Mutating a nanobody against aspartate 1-decarboxylase

The target was bacterial aspartate 1-decarboxylase, the enzyme that converts aspartate to beta-alanine. The modelled binding site spanned several strands and neighbouring loops, with charged side chains lying beside aromatic and aliphatic ones.

The target sequence was: MMEIMLKAKIHMATVTEKEIEYEGSIGIDEELLELSGIKINEMVLISDVNNGNRFITYVIPEPRGSRKISLNGAAARLVEKGDKIIIMAFGLYSKDEYKSPKILIMNSDNTVKEIR

The binder, a nanobody, started as: QVQLVESGGGLVQAGGSLRLSCAASGRTDDIYRMGWFRQAPGKEREFVAVVTWSSGTTDYAHSVKGRFTISRDNAKNTVYLQMNSLKPEDTAVYYCAVQDKRSPYAGFAYWGQGTQVTVSS

Modelled complex:
Amino acid sequence: MMEIMLKAKIHMATVTEKEIEYEGSIGIDEELLELSGIKINEMVLISDVNNGNRFITYVIPEPRGSRKISLNGAAARLVEKGDKIIIMAFGLYSKDEYKSPKILIMNSDNTVKEIR
Amino acid sequence: QVQLVESGGGLVQAGGSLRLSCAASGRTDDIYRMGWFRQAPGKEREFVAVVTWSSGTTDYAHSVKGRFTISRDNAKNTVYLQMNSLKPEDTAVYYCAVQDKRSPYAGFAYWGQGTQVTVSS
Repeated sequence: MMEIMLKAKIHMATVTEKEIEYEGSIGIDEELLELSGIKINEMVLISDVNNGNRFITYVIPEPRGSRKISLNGAAARLVEKGDKIIIMAFGLYSKDEYKSPKILIMNSDNTVKEIR
Repeated sequence: QVQLVESGGGLVQAGGSLRLSCAASGRTDDIYRMGWFRQAPGKEREFVAVVTWSSGTTDYAHSVKGRFTISRDNAKNTVYLQMNSLKPEDTAVYYCAVQDKRSPYAGFAYWGQGTQVTVSS
């Protein structure tokens, strides 16, 4: 039996940019992708803490060390710059396959405060 | 395909200034962003500055904010990096890069050959 389990979470990231005219996606600093194990083109669930919106999009890279978190296309309508978001990736796991998720706890400047 | 040619690197004393240029040629009608990156010996390449081509919106690495200014000339498909108050730690090869509209998942996929900037103390 395969179950959908939390693979990774980036907790309380700050939206740095939004661009309605770019192809729909979430842009994430490549350093955060490496630390979380979230991949380019991976589907993620976004929860906006400031307004309660929840939506799904896919991941594109932002430059390593830029601290950028960008929301593009239709997703840009669902957030504002400065909002705190939770970025969640899920995977399909068999009973013995699943261990624990990788969780990044973020500072407001999009540096990592803690890795769990 | 986009070809990028950097120029303006050189040797400068600490506290000095340099202006880098990068001209884009080839398929330039699909440029989303142009930016500058740098790589010091033994270090990973790092982000320096970016400009969104259509809007002119800019952003900078924290280490260069207030000292470096990125600008663009859309008619010439050229981006500039004005570097002021240079420090020895700014010594690196500086690369120009393009992010195009067609392949968001590729990020900055087109790169120049780089230009050396050396800041002596």

Residues were numbered sequentially along each chain, not by an antibody convention. Nothing was measured: the structures were predicted, and every statement about binding was inferred from them.

The target's strands contributed Glu17, Glu19, Asn41, Tyr58, Ile60, Pro61, Glu62, Ser70 and Asn72 to the site, and its loops added Tyr22, Glu23, Ile40, Pro63, Arg64, Ser66, Arg67 and Lys68. The nanobody met this surface with its variable loops, CDR1, CDR2 and CDR3, and part of its framework. Each mutant was made from the best design so far, called the baseline, and compared with it.

F108L changed a CDR3 phenylalanine that rested against target Pro63. The mutant scored far below the baseline, and could not be placed reliably on the target. Leucine is hydrophobic too, but lacks the flat aromatic face that stacks well on a proline ring, so shape probably mattered here.

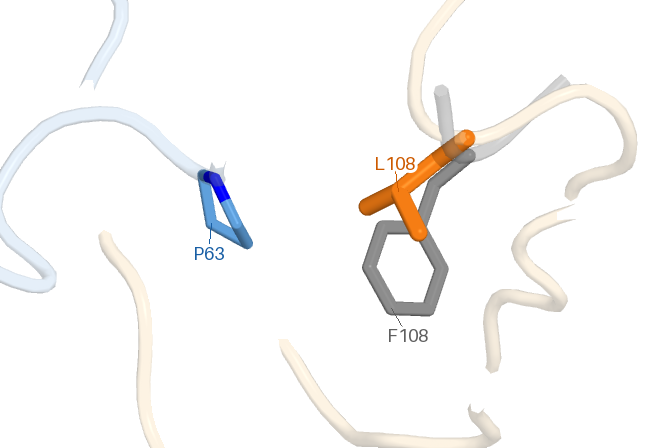
F108L is shown beside target Pro63, with the old side chain in gray, the new one in orange and the target in blue. Dashes in these pictures mark polar contacts in a single prediction; the discussion ignores those that don't recur across predictions.

G107P put proline in place of a CDR3 glycine that grazed target Pro61. Predicted binding was much weaker, with no dependable model of the complex. Glycine permits backbone angles that proline forbids and takes up less room, and the loop may have needed either property.

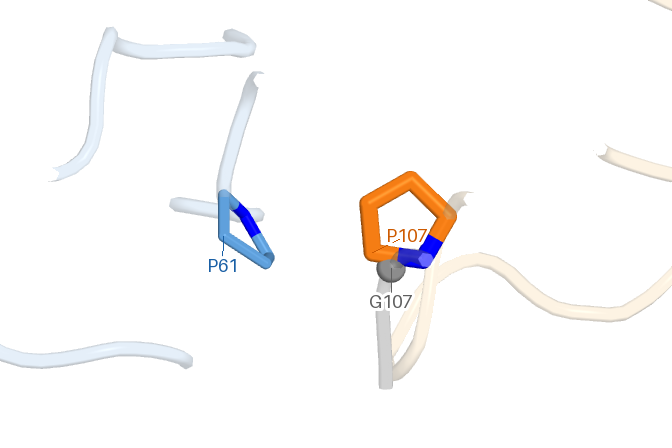
G107P is shown with target Pro61.

D100Y replaced a CDR3 aspartate that made a backbone hydrogen bond to target Tyr22. This mutant scored below the baseline. The new tyrosine only brushed Tyr22, and binder Pro104 lost its packing against target Tyr22, Glu23 and Ile60. The bulky ring probably shifted the loop, disturbing contacts several residues from the mutation.

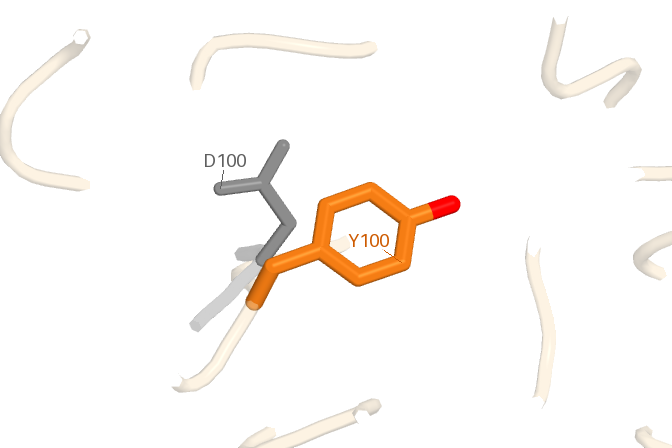
D100Y is shown with no target residue close enough to draw.

G107D introduced aspartate at the CDR3 glycine lying lightly against target Pro61. The result fell far below the baseline, and the binder's position was uncertain. Since aspartate is much less restrictive than proline, rigidity alone seemed an incomplete explanation. Having a side chain here at all may have been the difficulty.

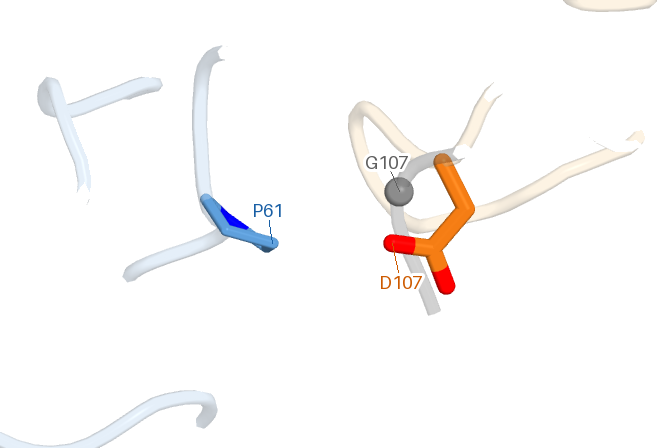
G107D appears next to target Pro61.

D100H exchanged the CDR3 aspartate, with its backbone hydrogen bond to target Tyr22, for histidine. Predicted binding was weaker. The hydrogen bond survived, so the contacts did not explain the loss. Histidine and tyrosine both carry rings, which perhaps fitted poorly in this part of the loop.

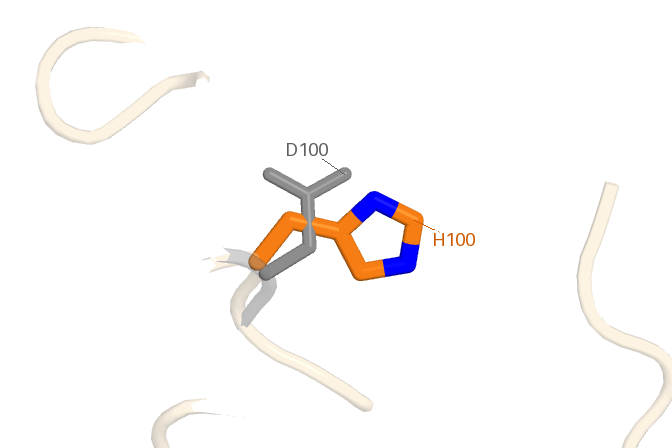
D100H appears without target residues, none being near enough to draw.

K101L substituted leucine for a CDR3 lysine in marginal contact with target Tyr22 and Glu23. It scored far below the baseline and gave no trustworthy bound arrangement. The lysine's positive charge may have complemented this acidic stretch of the target, since electrostatic attraction does not require close packing.

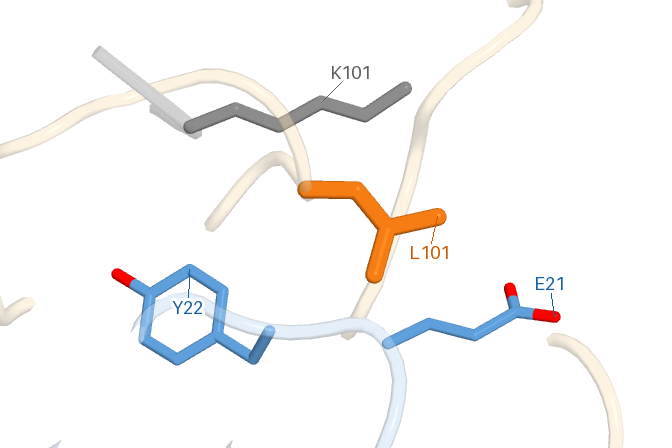
K101L is shown with target Glu21 and Tyr22.

V50Q altered a CDR2 valine that just reached target Lys68. Modelled binding weakened. The glutamine made only glancing contact with target Glu62, Pro63 and Lys68, while binder Asp59 now lay close to target Glu17. The longer, polar side chain gained no hydrogen bond to the target, and repulsion between those neighbouring acids may have added a cost.

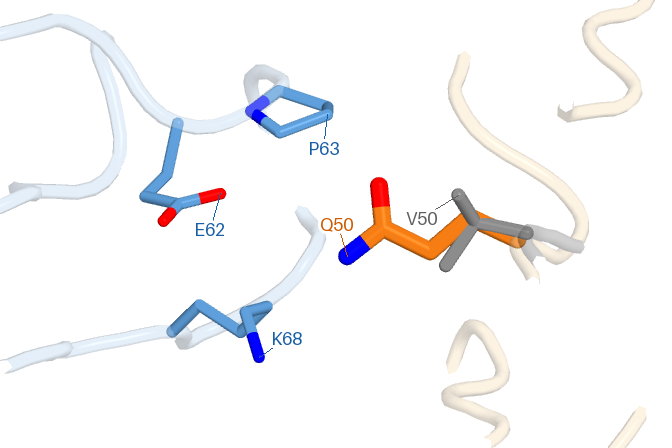
V50Q is shown among target Glu62, Pro63 and Lys68.

D59E lengthened a CDR2 aspartate that lay against target Lys68 and formed a salt bridge with it. The mutant scored far below the baseline, with no reliable placement. Glutamate keeps the charge and adds only a methylene group, which suggested that the salt bridge depended on reach and geometry as well as charge.

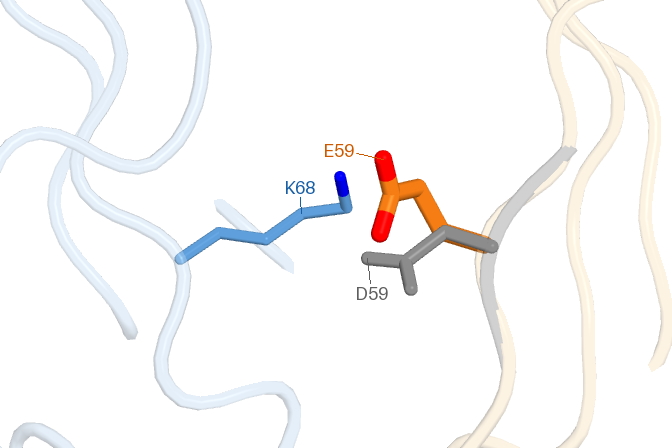
The D59E mutant is laid onto the earlier design's pose, beside target Lys68.

Y105W put tryptophan in place of a CDR3 tyrosine that packed against target Asn41. Predicted binding was stronger, and this mutant became the baseline. The tryptophan made light contacts with target Ile40, Asn41, Tyr58, Ile60 and Pro61. Its larger ring system plausibly covered more of this mostly nonpolar patch, although no single close contact accounted for the gain. Subsequent mutants all carried Y105W.

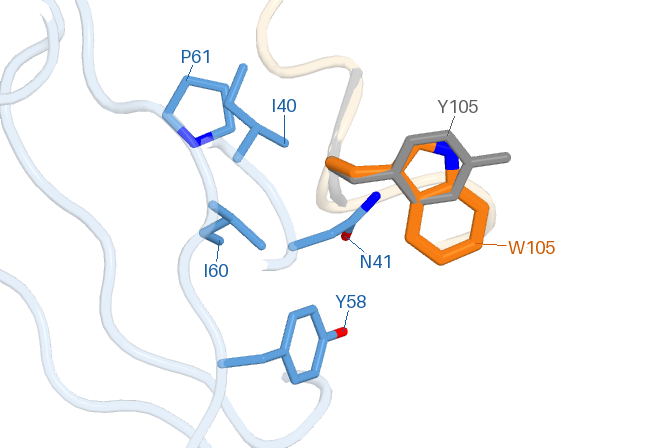
Y105W is shown with target Ile40, Asn41, Tyr58, Ile60 and Pro61.

P104W placed tryptophan at the adjacent CDR3 position, where proline nestled against target Tyr22, Glu23 and Ile60. It scored far below the new baseline. The complex could not be modelled with confidence. Proline is compact and restrains the backbone, so the mutation may have both crowded the site and loosened the loop.

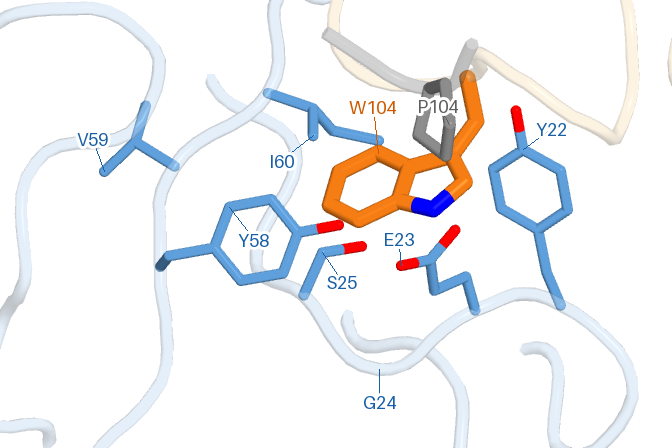
The P104W mutant is laid onto the earlier design's pose, near target residues including Tyr22, Glu23, Tyr58 and Ile60.

Y32S exchanged a CDR1 tyrosine, which leaned on target Glu19 and Tyr22, for serine. Computed binding became much weaker, and no convincing binding mode emerged. Serine retains a hydroxyl group but has neither the reach nor the surface of the ring, so lost packing was the likely cause.

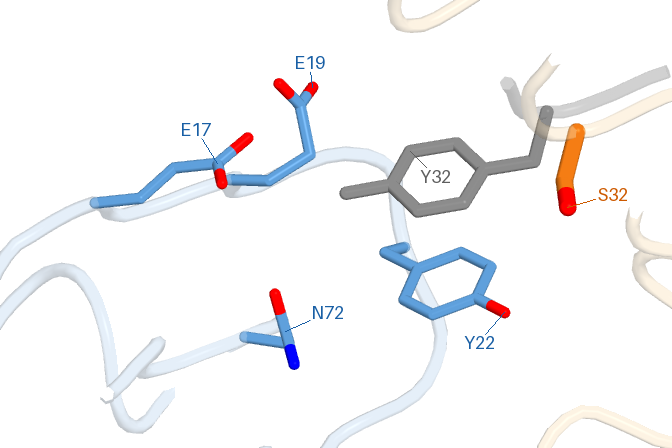
Y32S appears with target Glu17, Glu19, Tyr22 and Asn72.

Q99L changed a CDR3 glutamine that had hydrogen-bonded to target Tyr22 in the starting design, but only skimmed Tyr22 and Ile60 in the current baseline. The mutant scored far below that baseline, and its placement was unresolved. Leucine is similar in size but branched and nonpolar, so the amide may have mattered, either for reaching Tyr22 or for organising the loop.

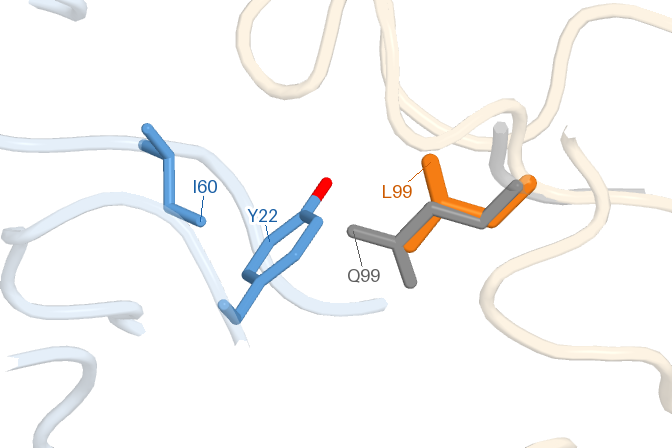
Q99L is shown beside target Tyr22 and Ile60.

P104Q introduced glutamine at the CDR3 proline seated against target Tyr22, Glu23 and Ile60. Predicted binding was far weaker, with no reliable contacts to inspect. Glutamine is slimmer and more flexible than tryptophan, which pointed toward the loss of proline itself as the problem.

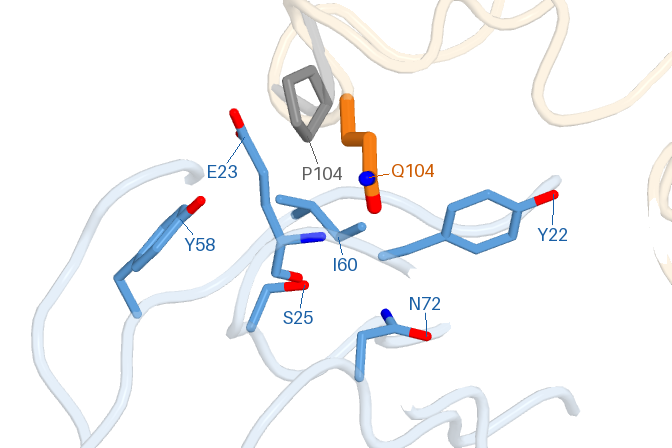
P104Q is shown with target Tyr22, Glu23, Ser25, Tyr58, Ile60 and Asn72.

P104K put a positive charge where the same proline met target Tyr22, Ile60 and the acidic Glu23. This mutant scored far below the baseline and lacked a well-defined bound position. Any attraction to Glu23 apparently could not make up for the fit and backbone restraint of the proline ring.

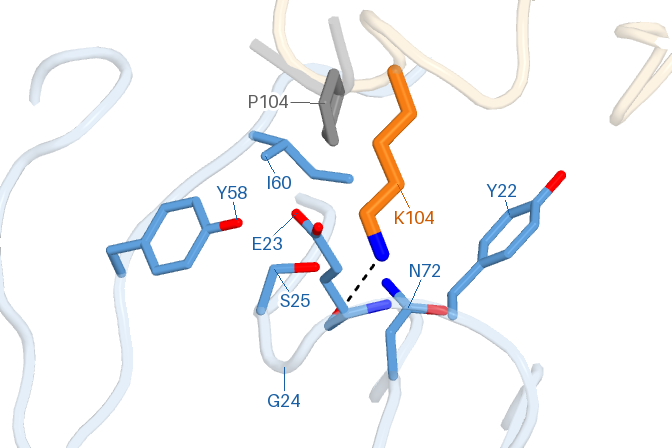
P104K appears among target residues including Tyr22, Glu23, Tyr58 and Ile60.

G107L added a hydrophobic side chain to the CDR3 glycine at the edge of target Pro61. Binding was predicted to be much weaker, and the binder's orientation was uncertain. Rigid, acidic and hydrophobic replacements had now fared alike, consistent with a need for glycine's small size or its unusual backbone angles.

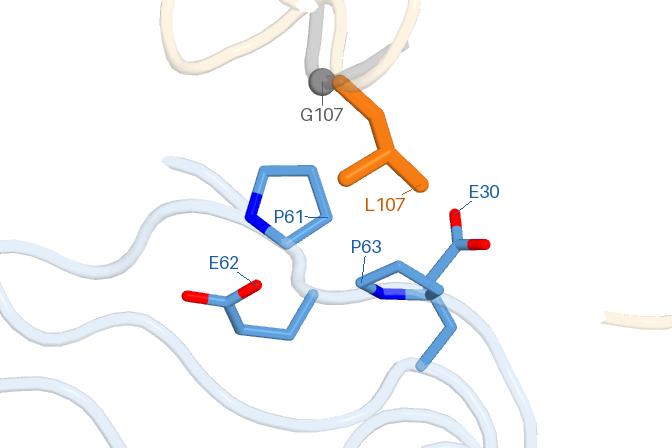
G107L is shown with target Glu30, Pro61, Glu62 and Pro63.

A106P replaced a CDR3 alanine that made faint contact with target Pro61. The mutant landed far below the baseline, without a credible model of the complex. Proline removes the backbone amide hydrogen and limits rotation, so it may have distorted the loop between binder Trp105 and Gly107.

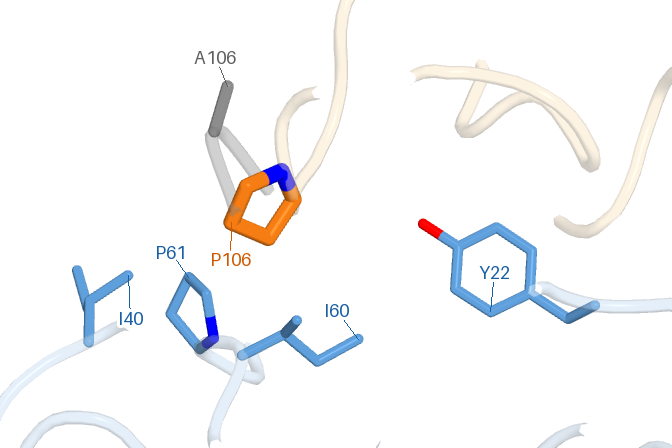
A106P appears with target Tyr22, Ile40, Ile60 and Pro61.

P104I substituted isoleucine for the CDR3 proline packed against target Tyr22, Glu23 and Ile60. Modelled binding was far weaker, and the mutant could not be positioned with any certainty. Keeping the residue nonpolar was not enough. Together with the tryptophan, glutamine and lysine mutants, this suggested a specific need for proline's shape or its hold on the backbone.

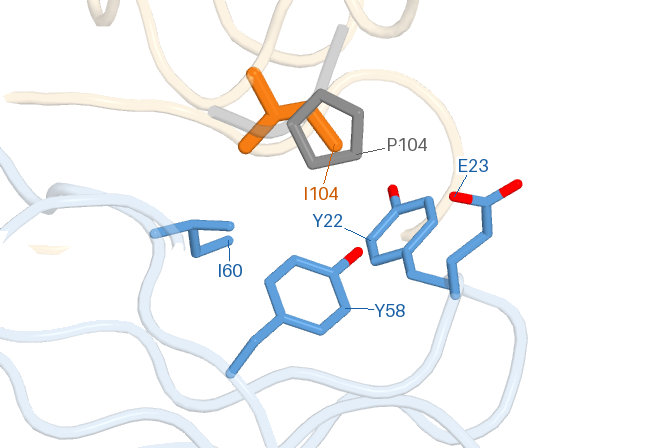
P104I is shown with target Tyr22, Glu23, Tyr58 and Ile60.

D100T placed threonine at the CDR3 aspartate linked to target Tyr22 by a backbone hydrogen bond. The mutant scored above the baseline and replaced it. The hydrogen bond remained, so this contact did not explain the gain. A small, branched side chain may have supported the loop where rings had not. Removing a negative charge near an acidic surface might also have helped, but the tyrosine and histidine mutants, made before Y105W, had lost that charge without benefit.

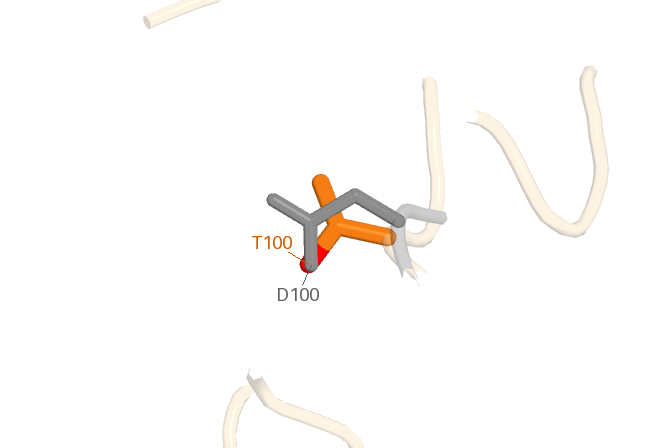
D100T is shown with no target residue within drawing distance.

The best design overall was Y105W+D100T, with the sequence: QVQLVESGGGLVQAGGSLRLSCAASGRTDDIYRMGWFRQAPGKEREFVAVVTWSSGTTDYAHSVKGRFTISRDNAKNTVYLQMNSLKPEDTAVYYCAVQTKRSPWAGFAYWGQGTQVTVSS

It scored far above the starting design, although its predicted interface was only moderately confident. In this model, binder Trp105 packed against target Asn41, and binder Gln99 hydrogen-bonded to target Tyr22. The starting pattern of contacts was preserved, and the unmutated framework residue His62 also packed against and hydrogen-bonded to target Arg67.

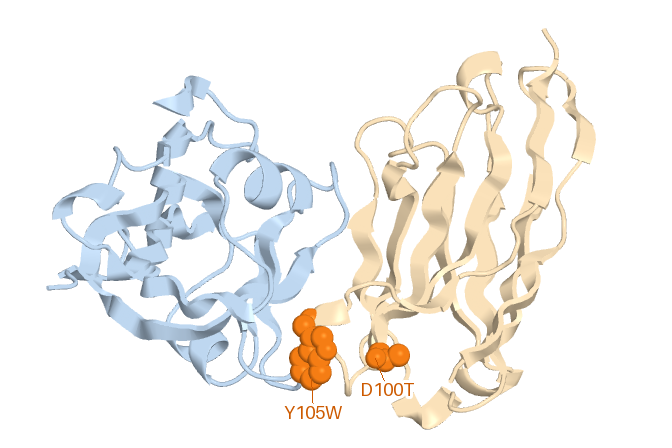
The whole final complex is shown with the target in pale blue, the binder in pale orange and the mutated side chains, Thr100 and Trp105, as orange spheres.

Taken together, the predictions favored a binder that packed rings against the surfaces around target Tyr22 and Pro63. Around Tyr22, that meant an aromatic residue at binder position 32 and proline at 104, supported by the polar Gln99 and a backbone hydrogen bond at 100. Around Pro63, it meant the binder's aromatic Phe108, accompanied by framework Phe37 and Phe47. Salt bridges flanked this packing, joining binder Asp59 to target Lys68, binder Arg33 to target Glu17 and Glu62, and binder Glu44 to target Arg64. The shorter acid was preferred at 59, while Arg33 and the framework residues were never mutated, so their importance remained untested.

Predicted binding grew stronger with a broad aromatic side chain at binder position 105 and a small, neutral threonine at 100. The predictions argued against rings at 100, glutamine at 50, leucine at 99, 101 or 108, proline at 106, and every replacement tried for Pro104 or Gly107. They favored keeping Lys101, Ala106 and Gly107 despite their slight contacts, probably because the charge and shape of CDR3 determined how well the whole loop met the target.